# Designing a minibinder for a GIY-YIG domain protein

The target is a GIY-YIG domain-containing protein from Pseudomonadota.

Target sequence: MMTNAACDSGTMTCIRFSEIERYVPALPGLYEIYKDDGAALKVGIGVNLRKRLIQHRKSRQSRLILRAGGDWNNPADVRSAQSILAKHLYFAGSIDGYDLRAEAGRQAFLEERCYIRFRITSSREEARSLERVLEAGGAFPFQGRVNPER

Starting binder: MAFTDEEFADKLTAFIARRRNAGELTGSVDDLFRAFAADIGLEPTQEALDQFYDEFGIDEDDIFDR

This is the structural model for those sequences.
């Protein structure tokens, strides 16, 4: 169980990725993912919030799909069948010494250096509306397409 | 009829790869899931689509060409 000032307010519950099965219900909702230093990474939603977060934690390398004739170093050539977060981490390459190009490195990073805030909503549509507001705020870099900038 | 989460993920991954390579990865997530249901031999009922939304983290801003 983690505690810090970032987790002390509002309607959101704060947990480690290792604690998903214990605390996150199989209900619709919104989640936010942060590094331990408070840096925001991603906001997202799920019809089944528990499954969605587990998908991010355990996303296999095979769920990243290279197009025929594509280049693994070009984000435009890669699609994610399960976890867009895994794609963003893959192209970030390394954070805090973790090798994010590797499935095991992504899982270790999420479990060891990140935390989740989440909120149950009455529907996927409610969660989606909240997500759009937070996305528009621009605080979460791992949203949508991975930009193939320099 | 019971596919495990991993079996569904494998099938969807292969389906997405094929559609992308055929230039058919377009439209909406609903359209993708209806086509996926047909690919694996399931009726594309609302119940099936709801299950797919439960089980898959497709990002609509990323997954489609254009």
């Amino acid at each position: 169980m983690m505690t810090n000032a970032a987790c002390d307010s509002g309607t959101m519950t704060c947990i480690r990725f290792s604690e998903i099965e214990r605390y996150v219900p199989a209900l619709p909702g919104l989640y936010e993912i942060y590094k331990d230093d408070g840096a925001a990474l991603k906001v997202g939603i799920g019809v089944n919030l528990r499954k969605r977060l587990i998908q991010h934690r355990k996303s296999r390398q095979s769920r990243l799909i290279l197009r025929a004739g594509g280049d693994w170093n070009n984000p435009a050539d890669v699609r994610s069948a399960q976890s867009i977060l895994a794609k963003h981490l893959y192209f970030a390459g390394s954070i805090d010494g973790y090798d994010l190009r590797a499935e095991a490195g992504r899982q270790a990073f999420l479990e060891e250096r990140c935390y989740i805030r989440f909120r149950i909503t009455s529907s996927r549509e409610e969660a989606r509306s909240l997500e759009r507001v937070l996305e528009a705020g621009g605080a979460f870099p791992f949203q949508g397409r991975v930009n193939p900038e320099r | 009829m019971a596919f495990t989460d991993e079996e569904f993920a494998d099938k969807l991954t292969a389906f997405i790869a094929r559609r992308r390579n055929a230039g058919e990865l377009t439209g909406s997530v609903d359209d993708l899931f209806r086509a996926f249901a047909a690919d694996i031999g399931l009726e594309p009922t609302q119940e099936a689509l709801d299950q797919f939304y439960d089980e898959f983290g497709i990002d609509e801003d990323d997954i489609f060409d254009r």

All structures and binding outcomes here are computed predictions, and none has been measured in an experiment.

## The binder's helix 4 and its flanking loops

Problem 1. The starting binder is the first reference, the design a trial is compared with. What do the loop mutations p.Gly57Gln/p.Asp65Thr do?

Solution. Predicted affinity is about the same, so the reference stays. Gly57 has a backbone hydrogen bond to target Gln55, whereas Gln57 bonds to the backbone of target Gln82 and lies against Arg52, His56 and Ile84. Thr65 gives up a salt bridge to target Arg79. Gains and losses may cancel.

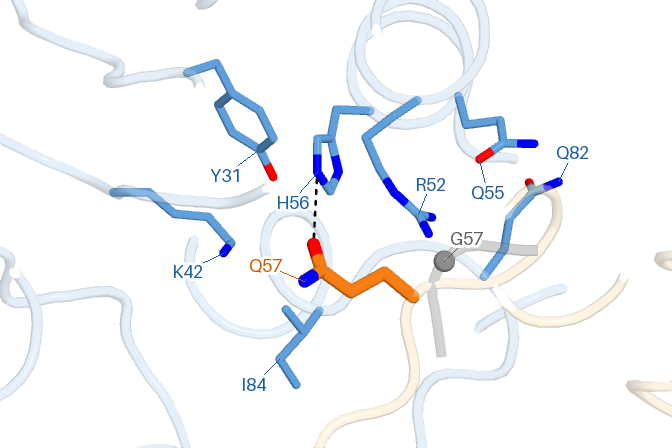
Close-up of p.Gly57Gln, with the old residue gray, the new one orange, and target residues including Arg52, His56 and Gln82 blue. Only one of the repeated predictions is pictured each time, with dashes for its possible hydrogen bonds; a bond that most other predictions lack is treated as absent in the text.

Problem 2. How does p.Asp59Ser/p.Asp61Glu, where the loop enters helix 4, affect binding?

Solution. The variant is predicted to bind more tightly and becomes the reference. Ser59 keeps the aspartate's contact with target Ile84. Asp61 sits near the like-charged target Glu135, while Glu61 only grazes target Gly144 and Arg145, and binder Asp65 gains a salt bridge to that arginine. Reduced repulsion may help, but neither mutation is tested alone.

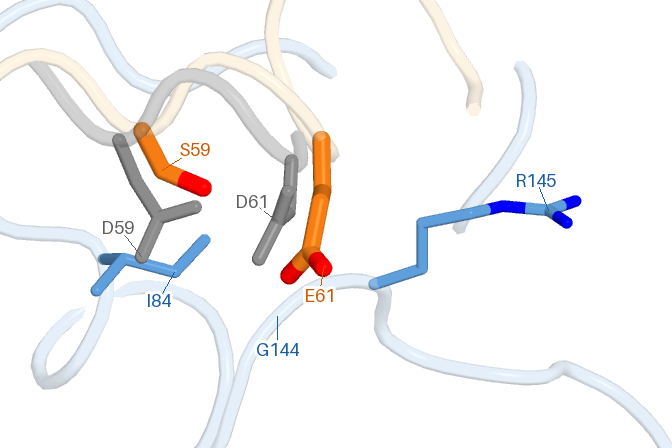
The mutations p.Asp59Ser/p.Asp61Glu with target Ile84, Gly144 and Arg145.

Problem 3. What follows from p.Asp10Asn/p.Ile58Glu, in helix 1 and the loop?

Solution. The predicted effect is negative, and the pair is dropped. Asn10 reduces a salt bridge with target Arg63 to a hydrogen bond. Ile58 brushes target Ala81, whereas Glu58 bonds to target Tyr31 and Lys42 but approaches the negative Glu131. Either the lost charge pair or the new repulsion could be responsible.

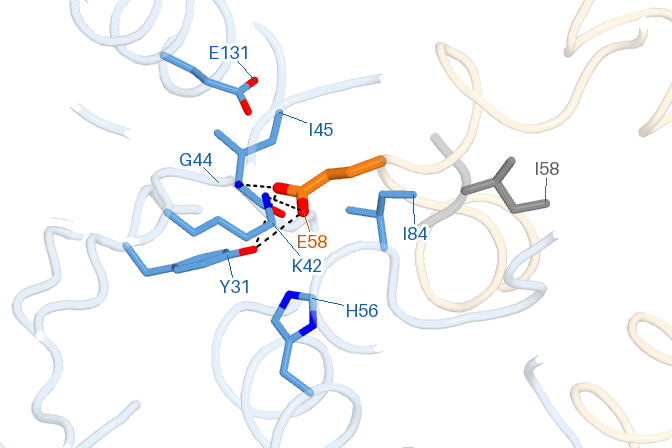
The mutation p.Ile58Glu with target Tyr31, Lys42 and Glu131, the old binder overlaid on the new pose.

## Around the target's Arg63, Ile65 and Arg79

Problem 4. What happens with p.Ala9Glu in helix 1?

Solution. Predicted affinity is far lower, so Ala9 stays. The alanine rests against target Arg63, while the glutamate variant cannot be placed reliably on the target. An acid beside arginine looks attractive, but there may be room only for a small side chain.

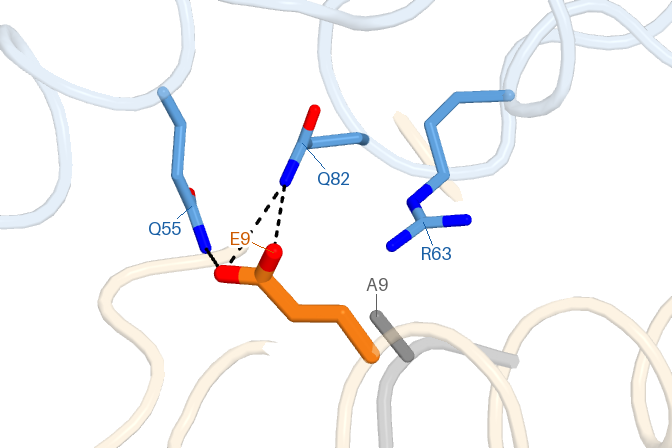
The mutation p.Ala9Glu with target Gln55, Arg63 and Gln82.

Problem 5. How does the binder respond to p.Ile63Val in helix 4?

Solution. It is predicted to bind more weakly, and Ile63 is retained. The isoleucine's backbone hydrogen bonds to target Arg79, whereas valine hardly reaches Arg79 or Ser80. The extra carbon may help position the binder's backbone.

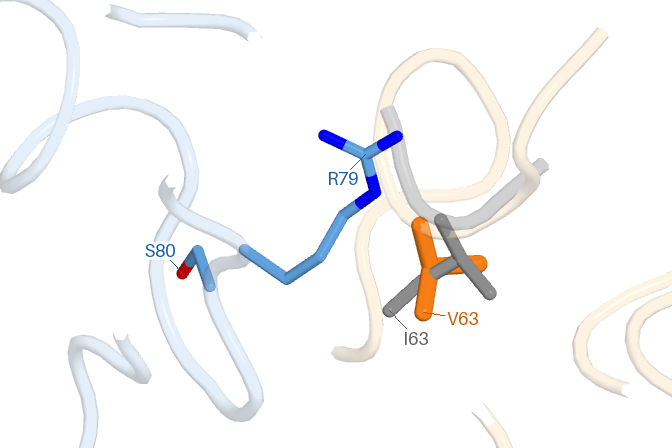
The mutation p.Ile63Val beside target Arg79 and Ser80.

Problem 6. What does p.Thr13Leu do in helix 1?

Solution. The predicted effect is strongly negative, so Thr13 stays. Threonine fits against target Ile65 and Ala81, but with leucine no dependable arrangement of the complex emerges. Even this nonpolar patch may be too cramped for the larger side chain.

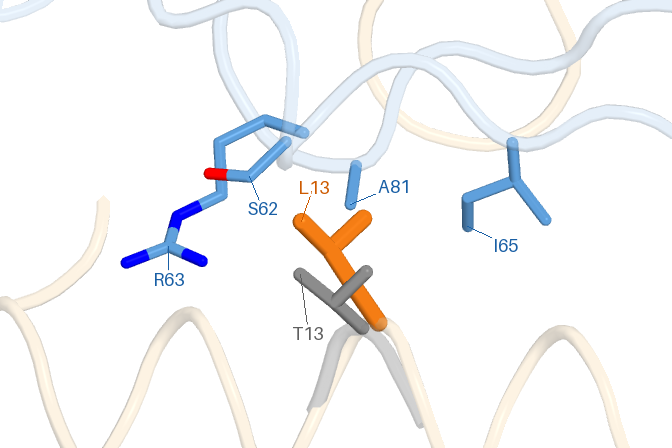
The mutation p.Thr13Leu with target Ile65 and Ala81, the variant overlaid on the earlier pose.

Problem 7. What comes of p.Arg20Trp/p.Ser59Asp, which puts a ring on helix 1 and restores a loop aspartate?

Solution. Predicted affinity is essentially unchanged, and neither mutation is kept. Binder Arg20 hydrogen bonds to the backbone of target Ala76 and Asp77 but lies near the positive Arg67 and Arg79. Tryptophan loses both the bonds and the repulsion, covering target Ile65, Arg67 and Asp77 through Arg79. Binder residue 59 touches target Ile84 either way. One mutation could be masking the other.

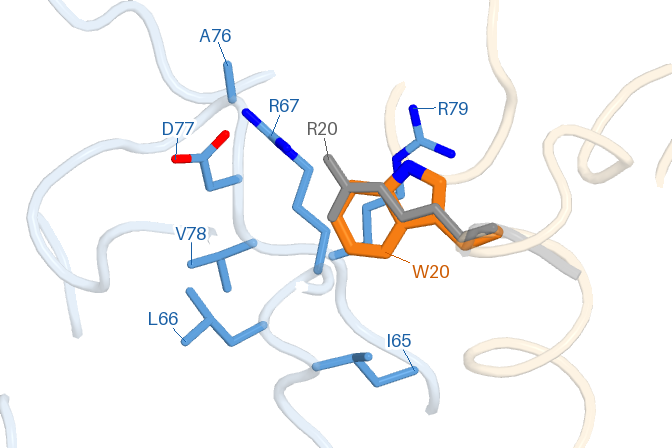
The mutation p.Arg20Trp with target Ile65, Arg67 and Arg79.

Problem 8. What does p.Arg20Phe do on its own?

Solution. This variant is predicted to bind much more tightly and becomes the reference. Phe20 lies against target Arg67, Asp77, Val78 and Arg79, and binder Leu25 now meets Arg79 too. Aromatic rings can stack with arginine's flat, charged end, so replacing a repelled charge with a compact ring plausibly outweighs the lost hydrogen bonds.

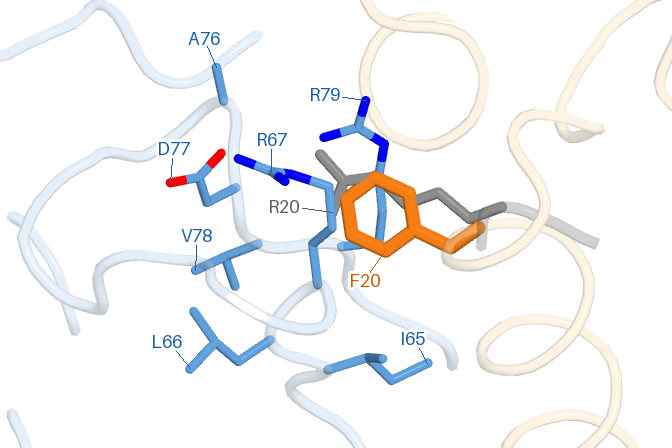
The mutation p.Arg20Phe with target Arg67, Asp77, Val78 and Arg79.

Problem 9. How does p.Asn21Tyr/p.Asp65Tyr, in helix 1 and the binder's tail, fare?

Solution. Predicted affinity is much lower, and the reference stands. Tyr21 spreads over target Ile65 through Ala68 but loses asparagine's hydrogen bond to the Ala68 backbone. Tyr65 forfeits the salt bridge to target Arg145, and the binder shifts position. Added bulk seems a poor exchange for these polar contacts, though each mutation's share is unknown.

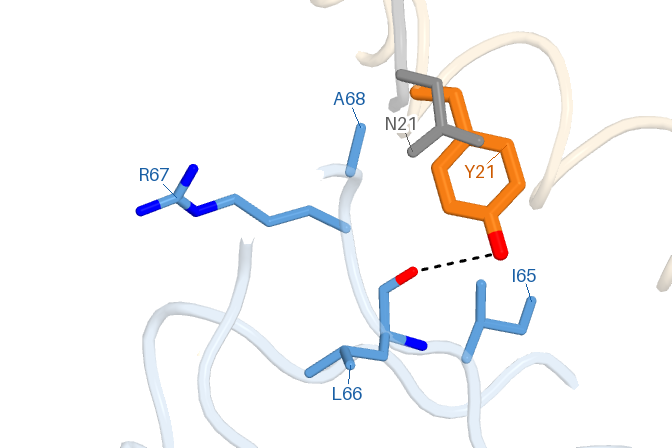
The mutation p.Asn21Tyr beside target Ile65 through Ala68.

## The binder's helix 3 and the adjoining loop

Problem 10. Does the loop mutation p.Ile58Val change binding?

Solution. The predicted effect is neutral, so Ile58 remains. Isoleucine contacts target Ala81, and valine adds its neighbors Ser80 and Gln82, while contacts elsewhere come and go. The site appears to accept either branched nonpolar side chain.

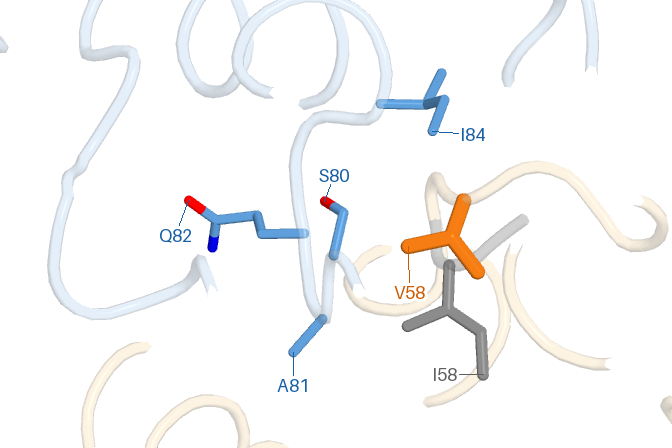
The mutation p.Ile58Val with target Ser80, Ala81 and Gln82.

Problem 11. What is the effect of p.Asp54Glu/p.Glu55Ile in helix 3?

Solution. Predicted affinity is higher, and both mutations enter the reference. Asp54 only touches target Asn48, while the longer Glu54 hydrogen bonds to it and reaches target Val47. Ile55 loses a salt bridge to target Lys51 but keeps the backbone bond to target Gln55. The added reach may help, but this trial cannot separate the two mutations.

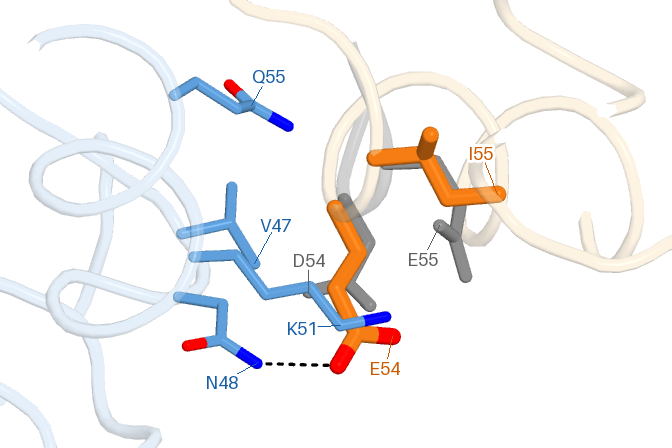
The mutations p.Asp54Glu/p.Glu55Ile with target Val47, Asn48, Lys51 and Gln55.

## Helix 1 and the target's arginines

Problem 12. What happens with p.Glu6Ser, early in helix 1?

Solution. The binder is predicted to bind more weakly, so Glu6 stays. Glutamate forms salt bridges with target Arg60 and Arg63, whereas serine only skims Arg63. Serine probably lacks both the charge and the length to engage this pair.

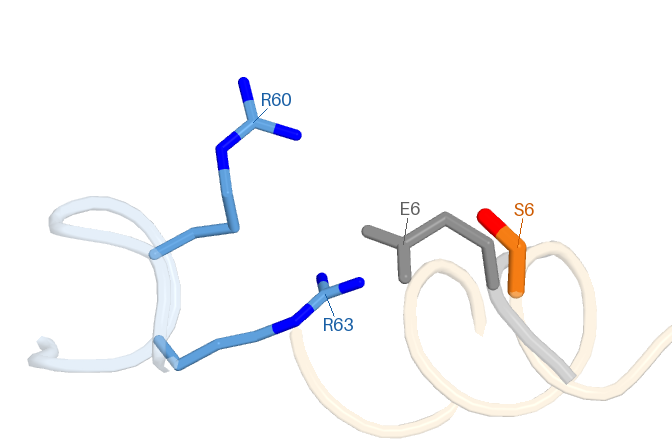
The mutation p.Glu6Ser beside target Arg60 and Arg63.

Problem 13. How does p.Phe20Gln, an amide in place of the ring, compare?

Solution. Its predicted effect is strongly negative, and Phe20 is kept. Gln20 still touches target Arg67 and Arg79 and bonds to the Asp77 backbone, but no longer meets Val78. Binder Asp62 also loses its hydrogen bonds to target Arg79 and Ser80. This suggests that the ring contributes more than the mere absence of positive charge.

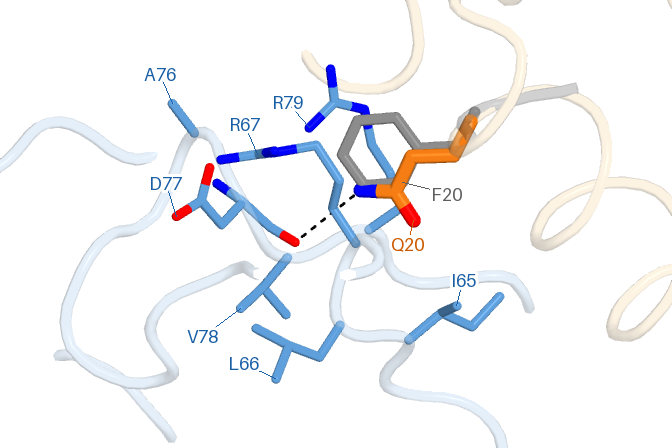
The mutation p.Phe20Gln with target Arg67, Asp77 and Arg79.

Problem 14. What results from p.Phe20Tyr/p.Phe56Asp, in helix 1 and the loop after helix 3?

Solution. Predicted affinity is lower, and neither is carried forward. Tyr20 adds hydrogen bonds to target Ala76, Asp77 and Arg79 but loses contact with Val78. Asp56 lacks Phe56's backbone bond to target Arg52. Either mutation could account for the decline.

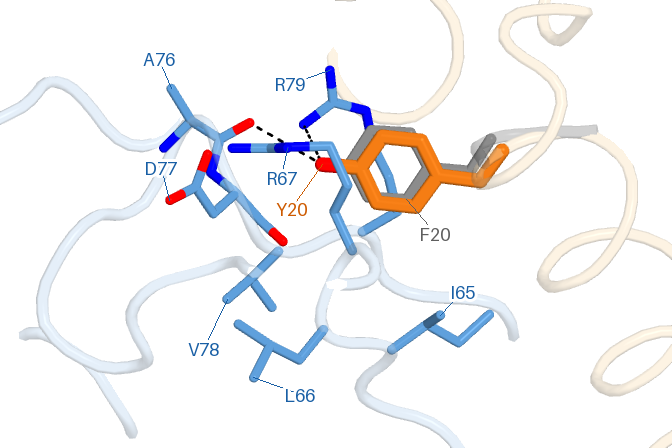
The mutation p.Phe20Tyr with target Ala76, Asp77 and Arg79.

Problem 15. How does the reference respond to p.Phe20Arg/p.Ile58Val?

Solution. The variant is predicted to bind far more weakly and is set aside. Arg20 again brings positive charge near target Arg67 and Arg79, and binder Leu25 loses its contact. Val58 retains only a faint touch on target Ala81. Since valine alone is neutral in trial 10, and this reverses trial 8, arginine is the likely cause.

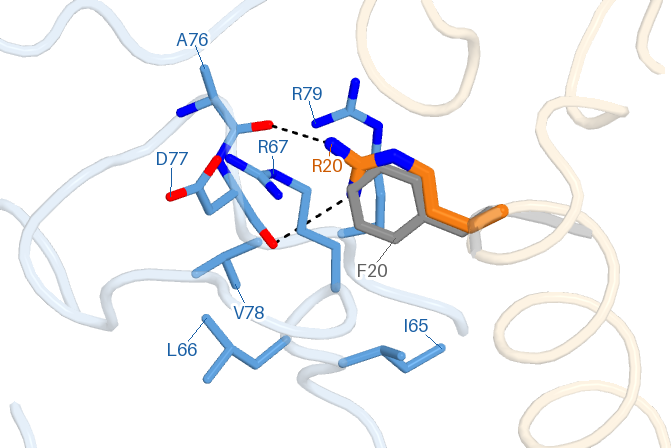
The mutation p.Phe20Arg beside target Arg67 and Arg79.

## Contacts across helices 1, 3 and 4

Problem 16. What does p.Ile16Val/p.Glu54His, in helices 1 and 3, do?

Solution. The predicted effect is negative, leaving the reference in place. Val16 keeps target Ile65 but no longer reaches Ala81. His54 still touches target Val47, yet bonds to Asn48 through its backbone instead of its side chain. The binder also shifts, so the loss cannot be assigned to one site.

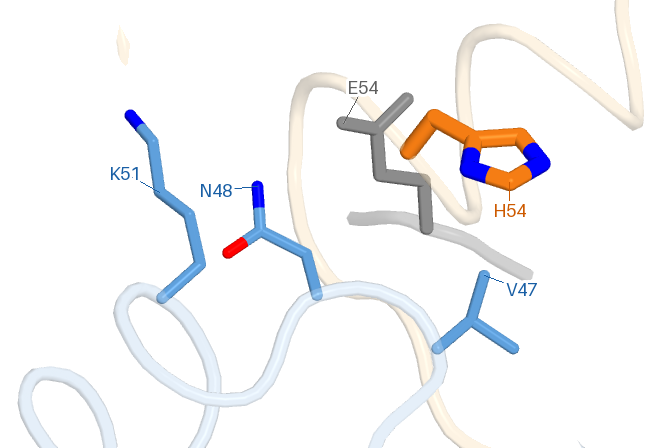
The mutation p.Glu54His with target Val47, Asn48 and Lys51.

Problem 17. What follows from p.Ile55Val in helix 3?

Solution. Predicted affinity is lower, so Ile55 stays. Valine keeps the backbone bond to target Gln55 and adds one to Gln82, while binder Glu54 gains a salt bridge to target Lys51. These contacts do not explain the decline.

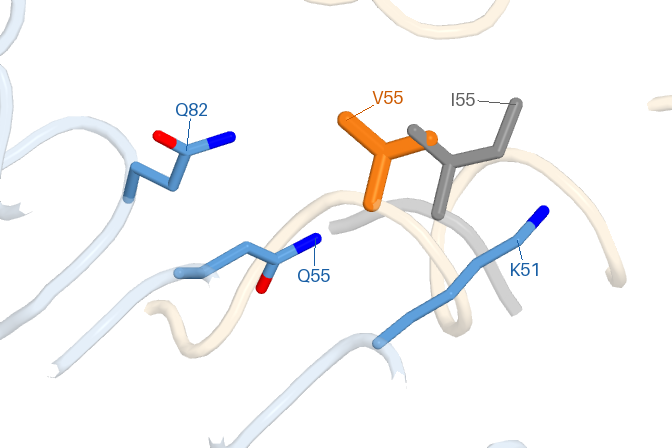
The mutation p.Ile55Val with target Lys51, Gln55 and Gln82.

Problem 18. How do the aromatic exchanges p.Phe20Trp/p.Tyr53Phe, in helices 1 and 3, fare?

Solution. The variant is predicted to bind much more weakly and is not kept. Trp20 retains phenylalanine's partners and adds target Ile65, while binder residue 53 rests on target Arg124 with or without its hydroxyl. Binder Asp62 stops leaning on target Arg79. The larger ring or the missing hydroxyl may matter, but the contacts give no clear reason for so large a loss.

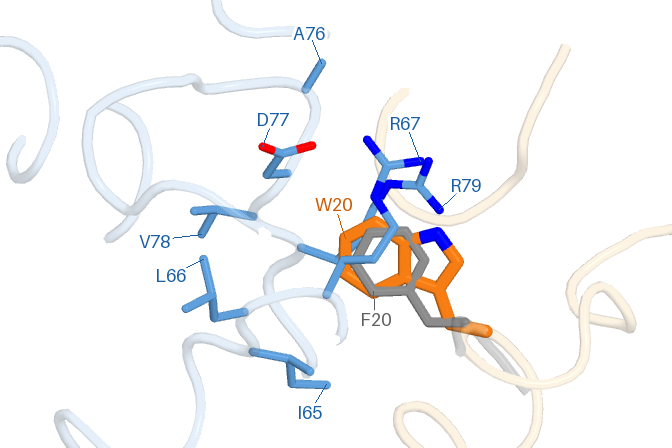
The mutation p.Phe20Trp with target Ile65, Arg67 and Arg79.

Problem 19. What is the effect of p.Glu61Val in helix 4?

Solution. Predicted affinity is far lower, and Glu61 remains. Glutamate lies against target Gly144, whereas valine sits at target Ala81 and Gln82. Binder Phe56 and Asp62 lose their backbone bonds to target Arg52 and Arg79, respectively. Valine is a poor helix former and may rearrange this segment.

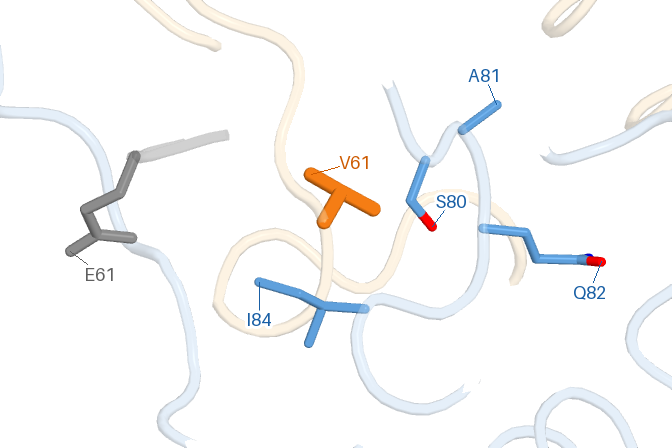
The mutation p.Glu61Val with target Ala81 and Gln82, the old binder overlaid on the new pose.

## What this target wants from a binder

The best design is the reference from trial 11. It carries p.Arg20Phe/p.Asp54Glu/p.Glu55Ile/p.Asp59Ser/p.Asp61Glu and is predicted to bind far more tightly than the start, with a confidently modelled interface.

Final binder: MAFTDEEFADKLTAFIARRFNAGELTGSVDDLFRAFAADIGLEPTQEALDQFYEIFGISEEDIFDR

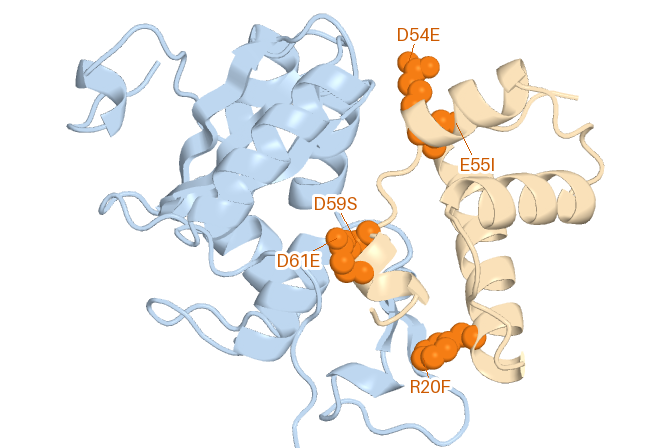
The final complex, with the target pale blue, the binder pale orange and the mutated side chains as orange spheres.

Along binder helix 1, the predictions favor phenylalanine at position 20, against target Arg67 and Arg79. They favor an acid at binder position 6 and, less certainly, at 10, facing target Arg63, with small residues at 9 and 13. Binder Ile16 and Asn21 look worth keeping, although each is changed only in a pair.

From helix 3 onward, the predictions favor binder Glu54 with Ile55, Ser59 with Glu61, and isoleucine at 63, while position 58 accepts isoleucine or valine. Binder Asp62, never mutated, and Asp65 supply salt bridges to target Lys87 and Arg145, respectively.

The predictions disfavor arginine or glutamine at binder position 20, added bulk at 9 or 13, and valine at 55, 61 or 63. Extra contacts alone are no reason to expect tighter binding.